# Tuning an antibody Fv against a bacterial metal-dependent transcriptional regulator

The target was a bacterial metal-dependent transcriptional regulator, possibly just one domain of the full protein. The site spanned helices, strands and loops, and mixed charged side chains with hydrophobic ones.

Target sequence: MTPKREDYLKLIFELGGDEVKVNNKQIVSGLDVSAASVSEMISKLVKEDLVEHSPYQGVQLTEKGLKKASTLIRKHRIWEVFLVEHLNYTWND

Starting Fv: VH: EVQLVQSGAEVKKPGASVKVSCKASGYDFTLFAIHWVRQAPGQGLEWMGRIIIFLGKTNYAQKFQGRVTMTRDTSISTAYMELSRLRSDDTAVYYCARTKLSYWGQGTLVTVSS VL: QSVLTQPPSVSEAPRQRVTISCSGSSSIIRDNQIHWYQQLPGKAPKLLIYYDDERAAGVSDRFSGSKSGTSASLAISGLQSEDEADYYCAAVDSGTATYVFGGGTKLTVL

Predicted structure:
Amino acid sequence: MTPKREDYLKLIFELGGDEVKVNNKQIVSGLDVSAASVSEMISKLVKEDLVEHSPYQGVQLTEKGLKKASTLIRKHRIWEVFLVEHLNYTWND
Amino acid sequence: EVQLVQSGAEVKKPGASVKVSCKASGYDFTLFAIHWVRQAPGQGLEWMGRIIIFLGKTNYAQKFQGRVTMTRDTSISTAYMELSRLRSDDTAVYYCARTKLSYWGQGTLVTVSS
Amino acid sequence: QSVLTQPPSVSEAPRQRVTISCSGSSSIIRDNQIHWYQQLPGKAPKLLIYYDDERAAGVSDRFSGSKSGTSASLAISGLQSEDEADYYCAAVDSGTATYVFGGGTKLTVL
């Protein structure tokens, strides 16, 4: 299963991408995908103004990217709480 | 214009707690983190921790783990730092600062004396 | 004992150049991103340089940052009396976004 754009944004945020530049190796490791796949997705996120890319240093979230990431993370946490409280599920991520 | 406005100076006795507030304006408060940094008289800057506002998630410097609590109230765009079991060497100016420590509050002097 | 070591003070004449060093243990300088802050007397700190060498908005190009080996440096050229301040480096952990400050350097312009 191929990680989606949203998985990249959430990971970049979780790696501190609002405070620091996150390098491609961290993303490769965190999503267990090829460096080529990471480079392709980063190019897409740059075109959407969701990240800024510094060659050889990595990416950081733009304000637009941060807003999107925070929305995605809030939605995931609300759903996770609902599953635990009402359906007795545990989230395996 | 981004502004961080902190609560006024406080005098506390050893063993008490202090809670400093930091009211943000001029930006979407939930979008950024708030950090807390202190500076004892004549001394350097010391990072205490941060809170990611939209999550309420915190990370603290190891030195303050167990004594510091950082919270926020998004309805009034305000972050808080509470330091417990105060000692005389906690006398310092306490600053709040936004992500990357790019914008700073004016500082709050906390004096701990018997 | 700071993890990051700065000289306690430096001084230099007006219009000259000064360099303030920030030395770290082992890999702290290489593995983390370095920011620099200026603190004028009686004021809150101000961000000058972030990500090793990027100037913050409105900061003069007389200020520059660099990083090499186990050391980071802030250079200030064309020194002016208003540059008299305390200067702090900070390392930002790339995994946790936690900050560690150097001990600070007092700059005097003589």

All structures and changes in binding were predictions, not measurements. Binder residues are labelled VH or VL, and numbering is sequential along each chain. Each trial was compared with the parent, meaning the best design up to that point.

## Trial 1: VH R50Y

With R50Y in VH CDR-H2, the Fv was expected to be a much weaker binder. VH Arg50 had formed a salt bridge with target Asp18, which neutral tyrosine could not reproduce. Losing a positive charge beside an acidic patch was a plausible cause, though the variant could not be placed reliably on the target.

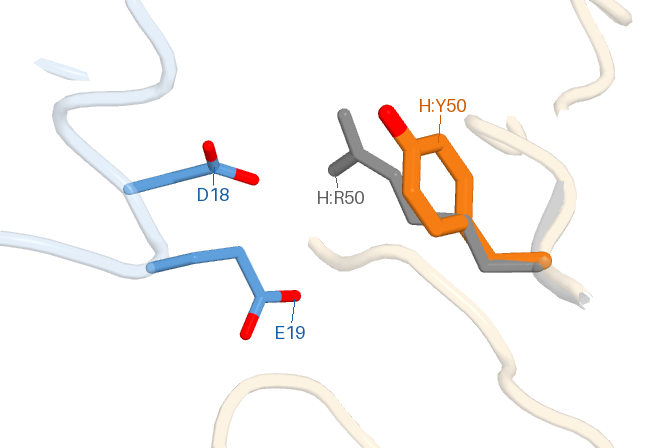
VH R50Y laid onto the parent's pose, with the old side chain gray, the new one orange, and target Asp18 and Glu19 blue. Throughout, dashed lines are the polar contacts of just the one model drawn; some don't hold up in repeat predictions, and the text doesn't count them.

## Trial 2: VH L31G

The CDR-H1 substitution VH L31G was also expected to give a far weaker binder. VH Leu31 had rested against target Leu66 and Lys67. The variant's binding position was uncertain, but glycine, which has no side chain, probably left that surface uncovered and may have loosened the loop.

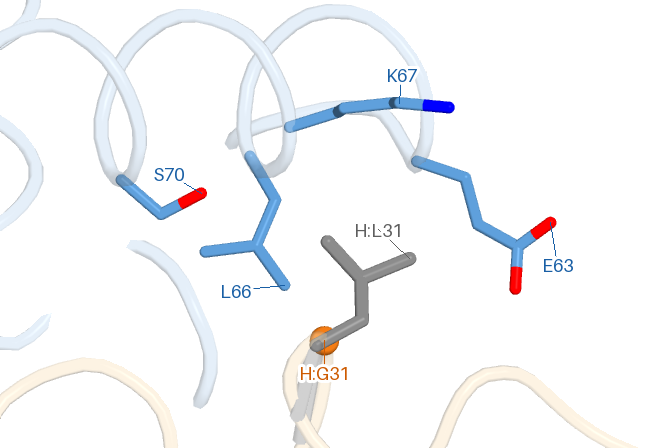
VH L31G laid onto the parent's pose, near target Leu66 and Lys67.

## Trial 3: VH T99S and VL G95Y

Pairing VH T99S in CDR-H3 with VL G95Y in CDR-L3 produced a design expected to bind more weakly. VH Thr99 had packed against target Glu19, while VL Gly95 had only grazed target Glu14 and Leu15. Serine removed a methyl group and tyrosine added bulk, but neither change was tested alone, and no dependable model of the complex emerged.

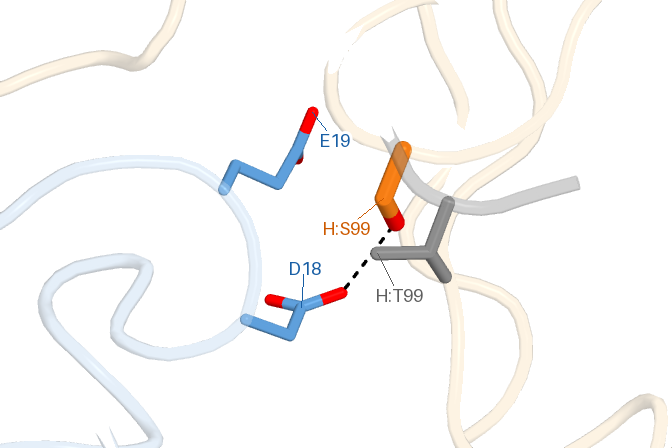
VH T99S beside target Asp18 and Glu19.

## Trial 4: VH T30D and VH L31I

The Fv carrying VH T30D and L31I, both in CDR-H1, was expected to be a stronger binder and became the parent. VH Asp30, like the threonine before it, made only marginal contact with target Arg74, and VH Ile31 covered target Leu66 and Lys67 as leucine had.

Elsewhere, VH Asp28 gained a salt bridge to target Lys67, and VH Lys100 settled against target Glu19. Extra negative charge near a basic helix face may have helped, as may a stiffer, beta-branched side chain, but their contributions could not be separated.

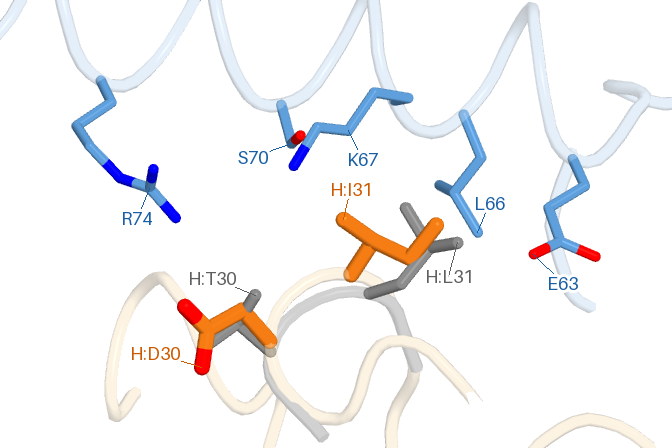
VH T30D and L31I with target Leu66, Lys67 and Arg74.

## Trial 5: VH K100Y

A weaker binder was expected from VH K100Y in CDR-H3. Tyrosine preserved lysine's hydrogen bonds to target Glu19 and the backbone of target Asp18, and packed against both residues. VH Thr99 lost its contact with target Asp18, while VH Asp30 gained a salt bridge to target Arg74. With so much retained, the likeliest cost was the missing positive charge beside the acidic pair.

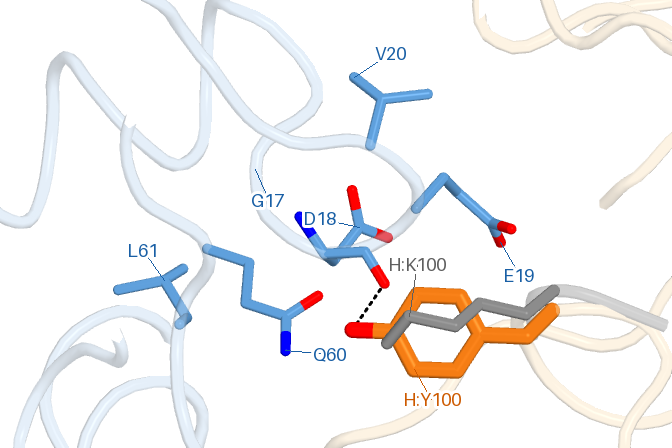
VH K100Y with target Asp18, Glu19 and Gln60.

## Trial 6: VL Y51R

VL Y51R, in CDR-L2, was expected to make the Fv a much weaker binder. VL Tyr51 had lain against target Val20, Lys21 and Gln60, hydrogen bonding to the last. No trustworthy arrangement was found for the variant. Arginine presumably sacrificed the ring's packing while bringing a like charge close to target Lys21.

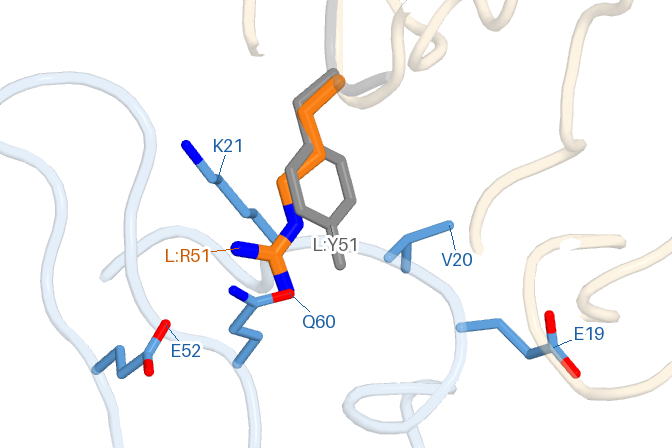
VL Y51R laid onto the parent's pose, near target Val20, Lys21 and Gln60.

## Trial 7: VH I31L and VH F32Y

Together, VH I31L and F32Y in CDR-H1 left predicted binding about the same, so the parent was kept. VH Leu31 still covered target Leu66 and Lys67 and also reached Glu63. VH Tyr32 stayed on target Leu66 but exchanged phenylalanine's packing against target Glu63 for a hydrogen bond. VL Asp52 gained a hydrogen bond to target Gln57, and VH Asp28 lost its salt bridge, so gains and losses may have cancelled.

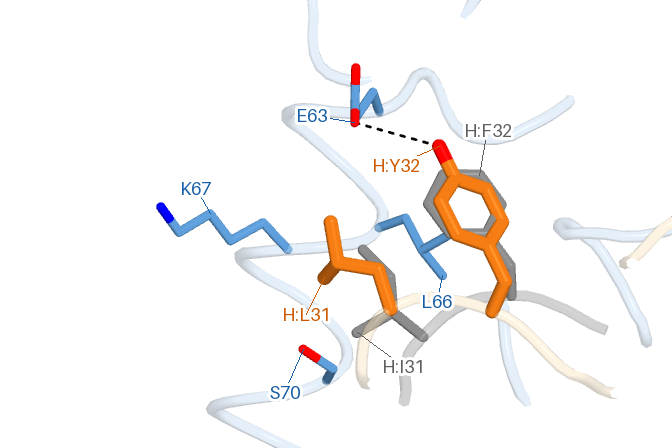
VH I31L and F32Y with target Glu63, Leu66 and Lys67.

## Trial 8: VH T99K

The CDR-H3 variant VH T99K was expected to be a weaker binder. Threonine's packing against target Asp18 and Glu19 gave way to a hydrogen bond with the Asp18 backbone. Neighbouring VH Lys100 lost its own bond to that backbone, along with its packing against target Glu19, and other contacts shifted in both directions. Although its charge suited the patch, the long lysine seemed to displace a neighbour already doing the job.

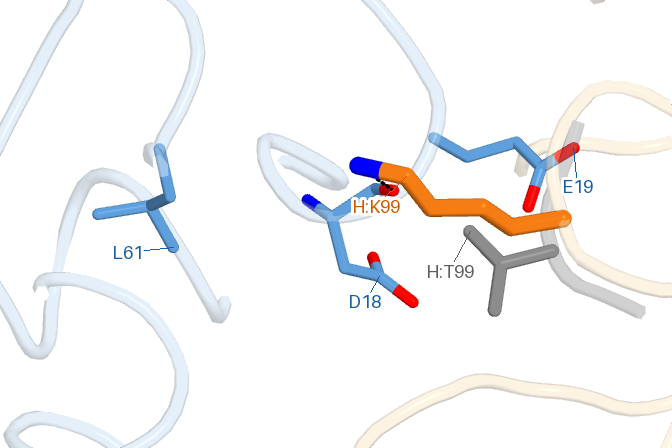
VH T99K with target Asp18, Glu19 and Leu61.

## Trial 9: VL Y51F

VL Y51F in CDR-L2 was expected to yield a stronger binder and was carried forward. Removing the hydroxyl ended the hydrogen bond to target Gln60, but the ring remained against target Val20, Lys21 and Gln60 and now met Glu19 too. VH Lys100 took over as a hydrogen-bond partner for target Gln60. Alongside the arginine result, this suggested that the ring was what mattered at this position.

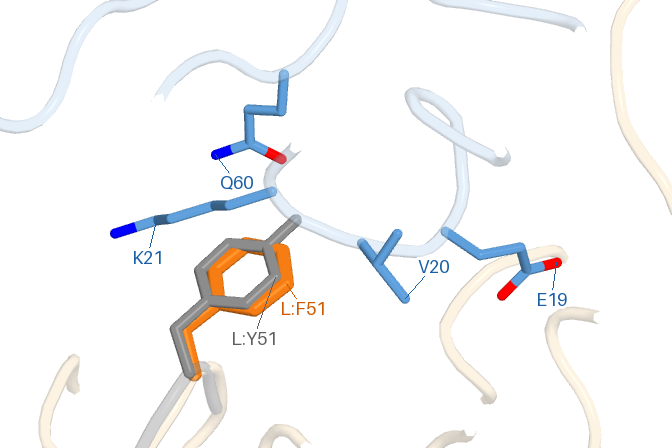
VL Y51F with target Glu19, Val20, Lys21 and Gln60.

## Trial 10: VH A33S

Expected binding was essentially unchanged by VH A33S in CDR-H1, and the substitution was not kept. Alanine had brushed target Glu19, and serine only skimmed target Asp18 and Glu19. The new hydroxyl apparently found no steady partner.

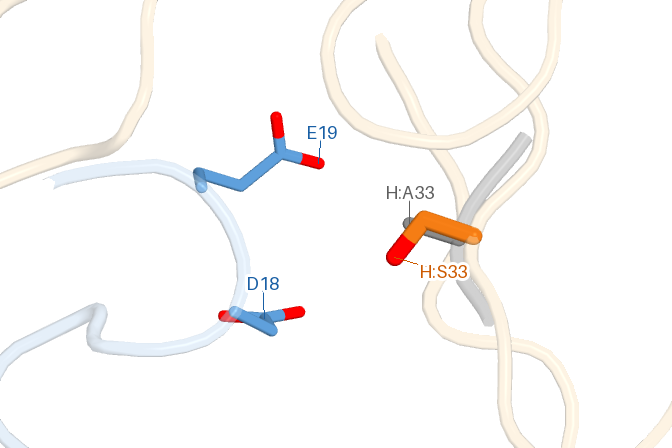
VH A33S near target Asp18 and Glu19.

## Trial 11: VH I31Y

With VH I31Y in CDR-H1, the design was expected to be a far weaker binder. Isoleucine had covered target Leu66 and Lys67, whereas tyrosine lay against target Lys67 and Ser70. The ring was probably too large to sit on the hydrophobic leucine. Salt bridges gained between VH Arg50 and target Asp18 and Glu19 did not compensate.

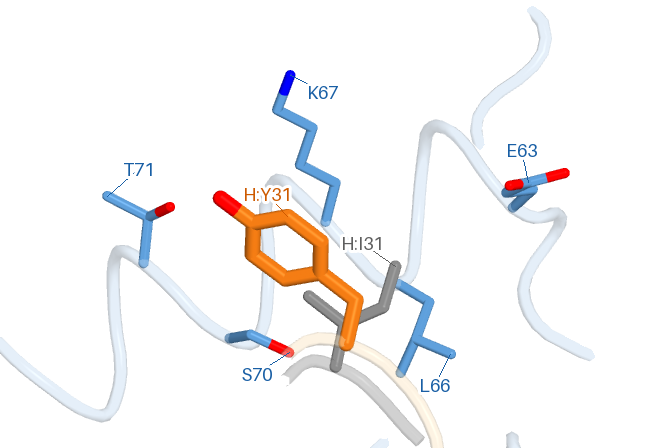
VH I31Y with target Leu66, Lys67 and Ser70.

## Trial 12: VH F32G and VH L55I

A much weaker binder was expected when VH F32G in CDR-H1 was combined with VH L55I in CDR-H2. Phenylalanine had packed against target Glu63 and Leu66, but glycine scarcely reached Leu66. VH Ile55 kept leucine's contact with target Arg77 and added Ile73, while VH Phe54 came away from target Phe13 and Ile73. VH Lys100 also lost its bond to target Gln60. Reduced aromatic packing was a reasonable explanation, though either substitution could have contributed.

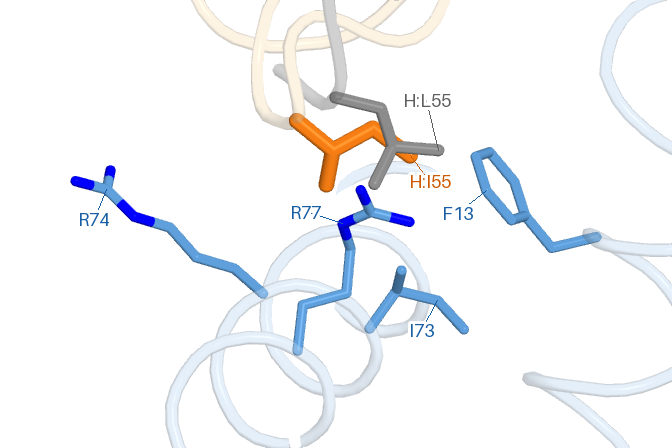
VH L55I with target Phe13, Ile73 and Arg77.

## Trial 13: VL A97I

The CDR-L3 substitution VL A97I was expected to make a stronger binder, and this design became the parent. Alanine had packed only against target Glu19, while isoleucine extended to target Gly16 and Val20 as well. VH Leu55 also gained contact with target Phe13. The larger hydrophobic side chain appeared to fill unused space along the target loop.

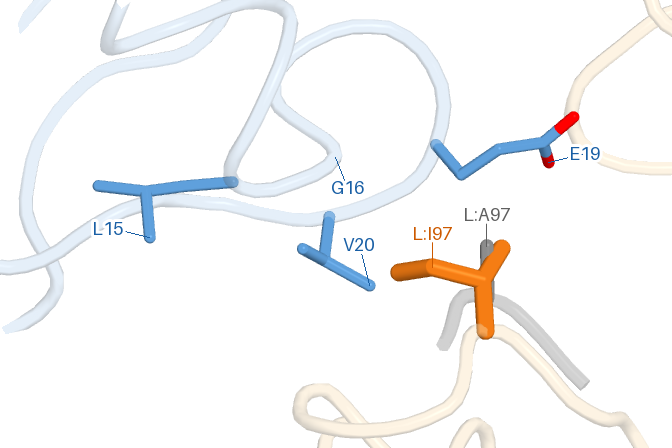
VL A97I with target Gly16, Glu19 and Val20.

## Trial 14: VH I31F and VH L55D

VH I31F in CDR-H1, joined by VH L55D in CDR-H2, gave an Fv expected to bind far more weakly. Like tyrosine earlier, VH Phe31 left target Leu66 and lay against Lys67 and Ser70. VH Asp55 traded leucine's packing against target Phe13 and Arg77 for a salt bridge to Arg77, and the positive VH Lys57 came close to that same arginine. Both substitutions gave up hydrophobic contact, so both may have been costly.

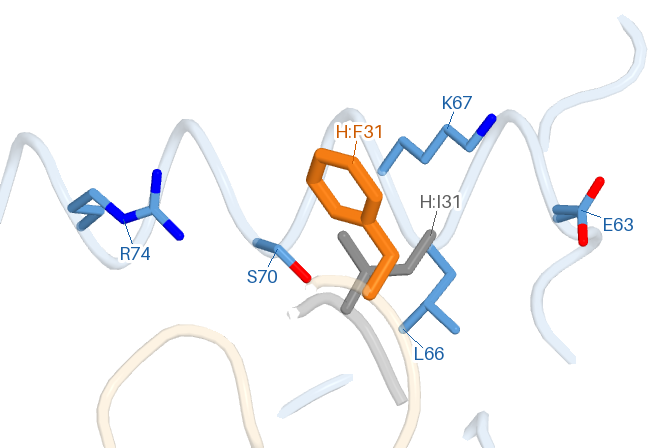
VH I31F with target Leu66, Lys67 and Ser70.

## Trial 15: VH S102A

VH S102A in CDR-H3 was expected to bind about as well as the parent, which was retained. Neither serine nor alanine made lasting contact with the target, consistent with a position outside the interface.

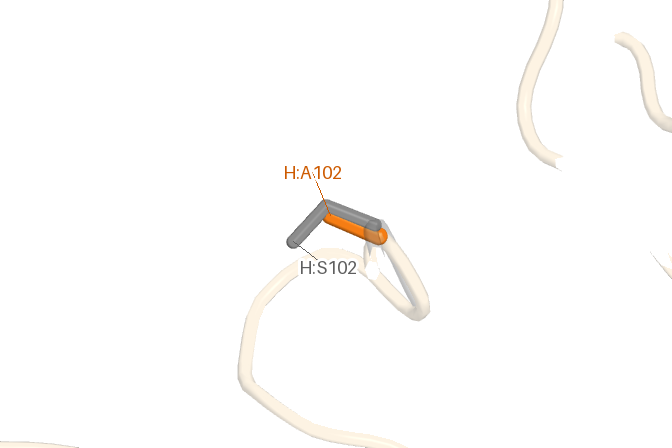
VH S102A, with no target residue near enough to be drawn.

## Trial 16: VH F32H and VH F54A

The combination of VH F32H in CDR-H1 and VH F54A in CDR-H2 was expected to be a weaker binder. VH His32 stayed on target Leu66 and hydrogen bonded to Glu63, much as tyrosine had. VH Phe54 had spanned target Phe13, Ser70, Ile73 and Arg74, of which alanine reached only Arg74. VH Leu55 also slid from target Phe13 to Ile73. Uncovering that patch seemed the likelier cause, although F54A was never tested alone.

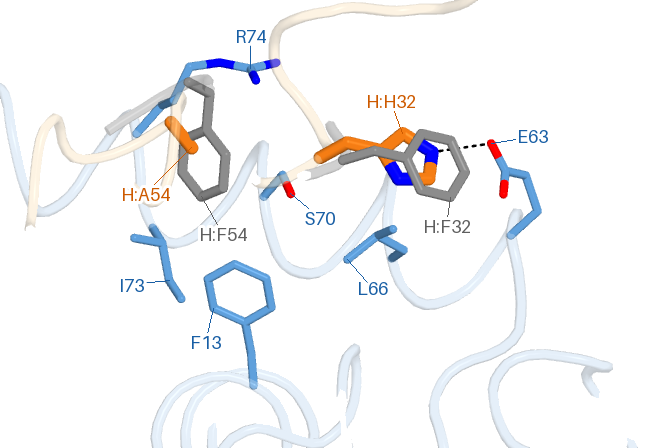
VH F32H and F54A with target Phe13, Glu63, Leu66, Ile73 and Arg74.

## Trial 17: VH A33R

No appreciable change in binding was predicted for VH A33R in CDR-H1, and the parent stood. Where alanine had hardly met target Glu19, arginine packed against it and formed a salt bridge with target Asp18. However, VH Ile52 and Leu55 both lost target Phe13, and VH Leu55 also lost target Arg77. The new charge pair appeared to be offset by lost packing.

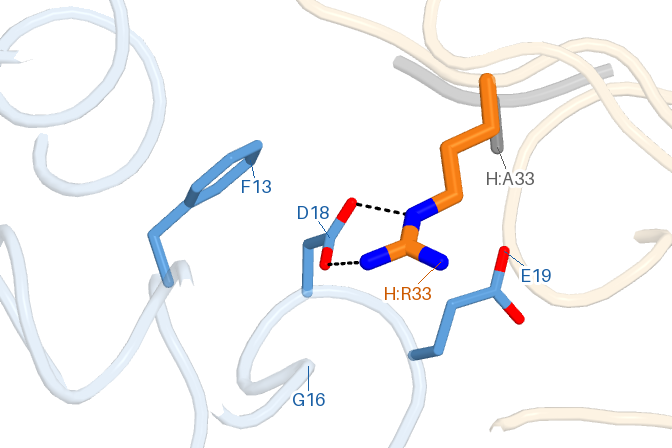
VH A33R with target Phe13, Asp18 and Glu19.

## Trial 18: VH D28Q

The CDR-H1 variant VH D28Q was expected to be a comparable binder and was not adopted. Aspartate's salt bridge to target Lys67 became a glancing contact with glutamine. That bridge probably contributed little, as is common for charge pairs that compete with water.

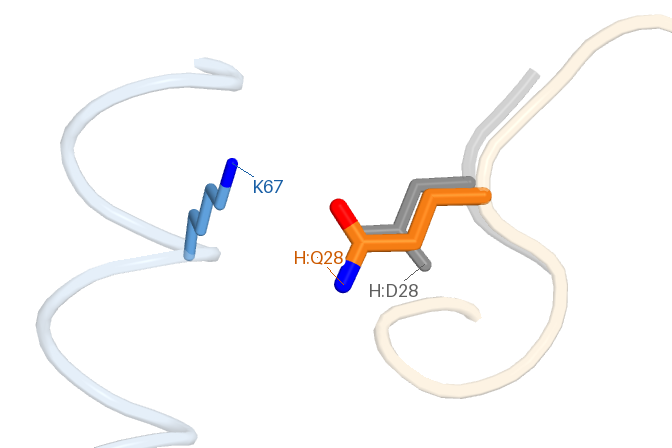
VH D28Q beside target Lys67.

## The resulting design

The best design was the one from trial 13, carrying VH T30D, VH L31I, VL Y51F and VL A97I. It was expected to be a much stronger binder than the starting Fv, and its interface was modelled with confidence.

Final Fv: VH: EVQLVQSGAEVKKPGASVKVSCKASGYDFDIFAIHWVRQAPGQGLEWMGRIIIFLGKTNYAQKFQGRVTMTRDTSISTAYMELSRLRSDDTAVYYCARTKLSYWGQGTLVTVSS VL: QSVLTQPPSVSEAPRQRVTISCSGSSSIIRDNQIHWYQQLPGKAPKLLIYFDDERAAGVSDRFSGSKSGTSASLAISGLQSEDEADYYCAAVDSGTITYVFGGGTKLTVL

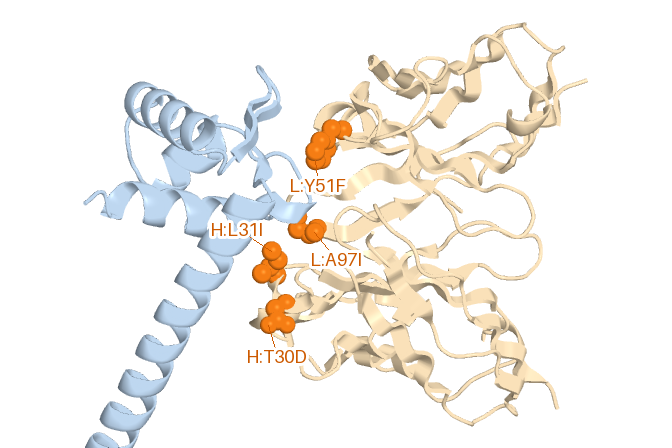
The whole final complex, with the target pale blue, the binder pale orange, and side chains that differ from the start as orange spheres.

## What this target wanted from a binder

On the target's helical surface, the predictions favored hydrophobic side chains of the right size. Isoleucine or leucine at VH 31 and a ring at VH 32 covered target Leu66, while VH Ile52, Phe54 and Leu55 covered the patch around target Phe13 and Ile73. VH Asp28 and Asp30 paired with target Lys67 and Arg74, although the charge at VH 28 appeared dispensable.

Around target Asp18 and Glu19, the predictions favored keeping VH Lys100 and the compact VH Thr99, with VH His35 and VL Tyr99 supplying hydrogen bonds to target Glu19. Arginine was strongly preferred to tyrosine at VH 50, even though its salt bridge was absent from the final model. Along the target loop bearing Val20 and Lys21, nonpolar packing by VL Phe51 and Ile97 was favored, each supported by a single substitution.

The predictions argued against glycine or aromatic residues at VH 31, lysine at VH 99 and arginine at VL 51. Paired substitutions also cautioned against stripping the ring from VH 32 or VH 54. New salt bridges brought no predicted gain in designs that also gave up hydrophobic packing.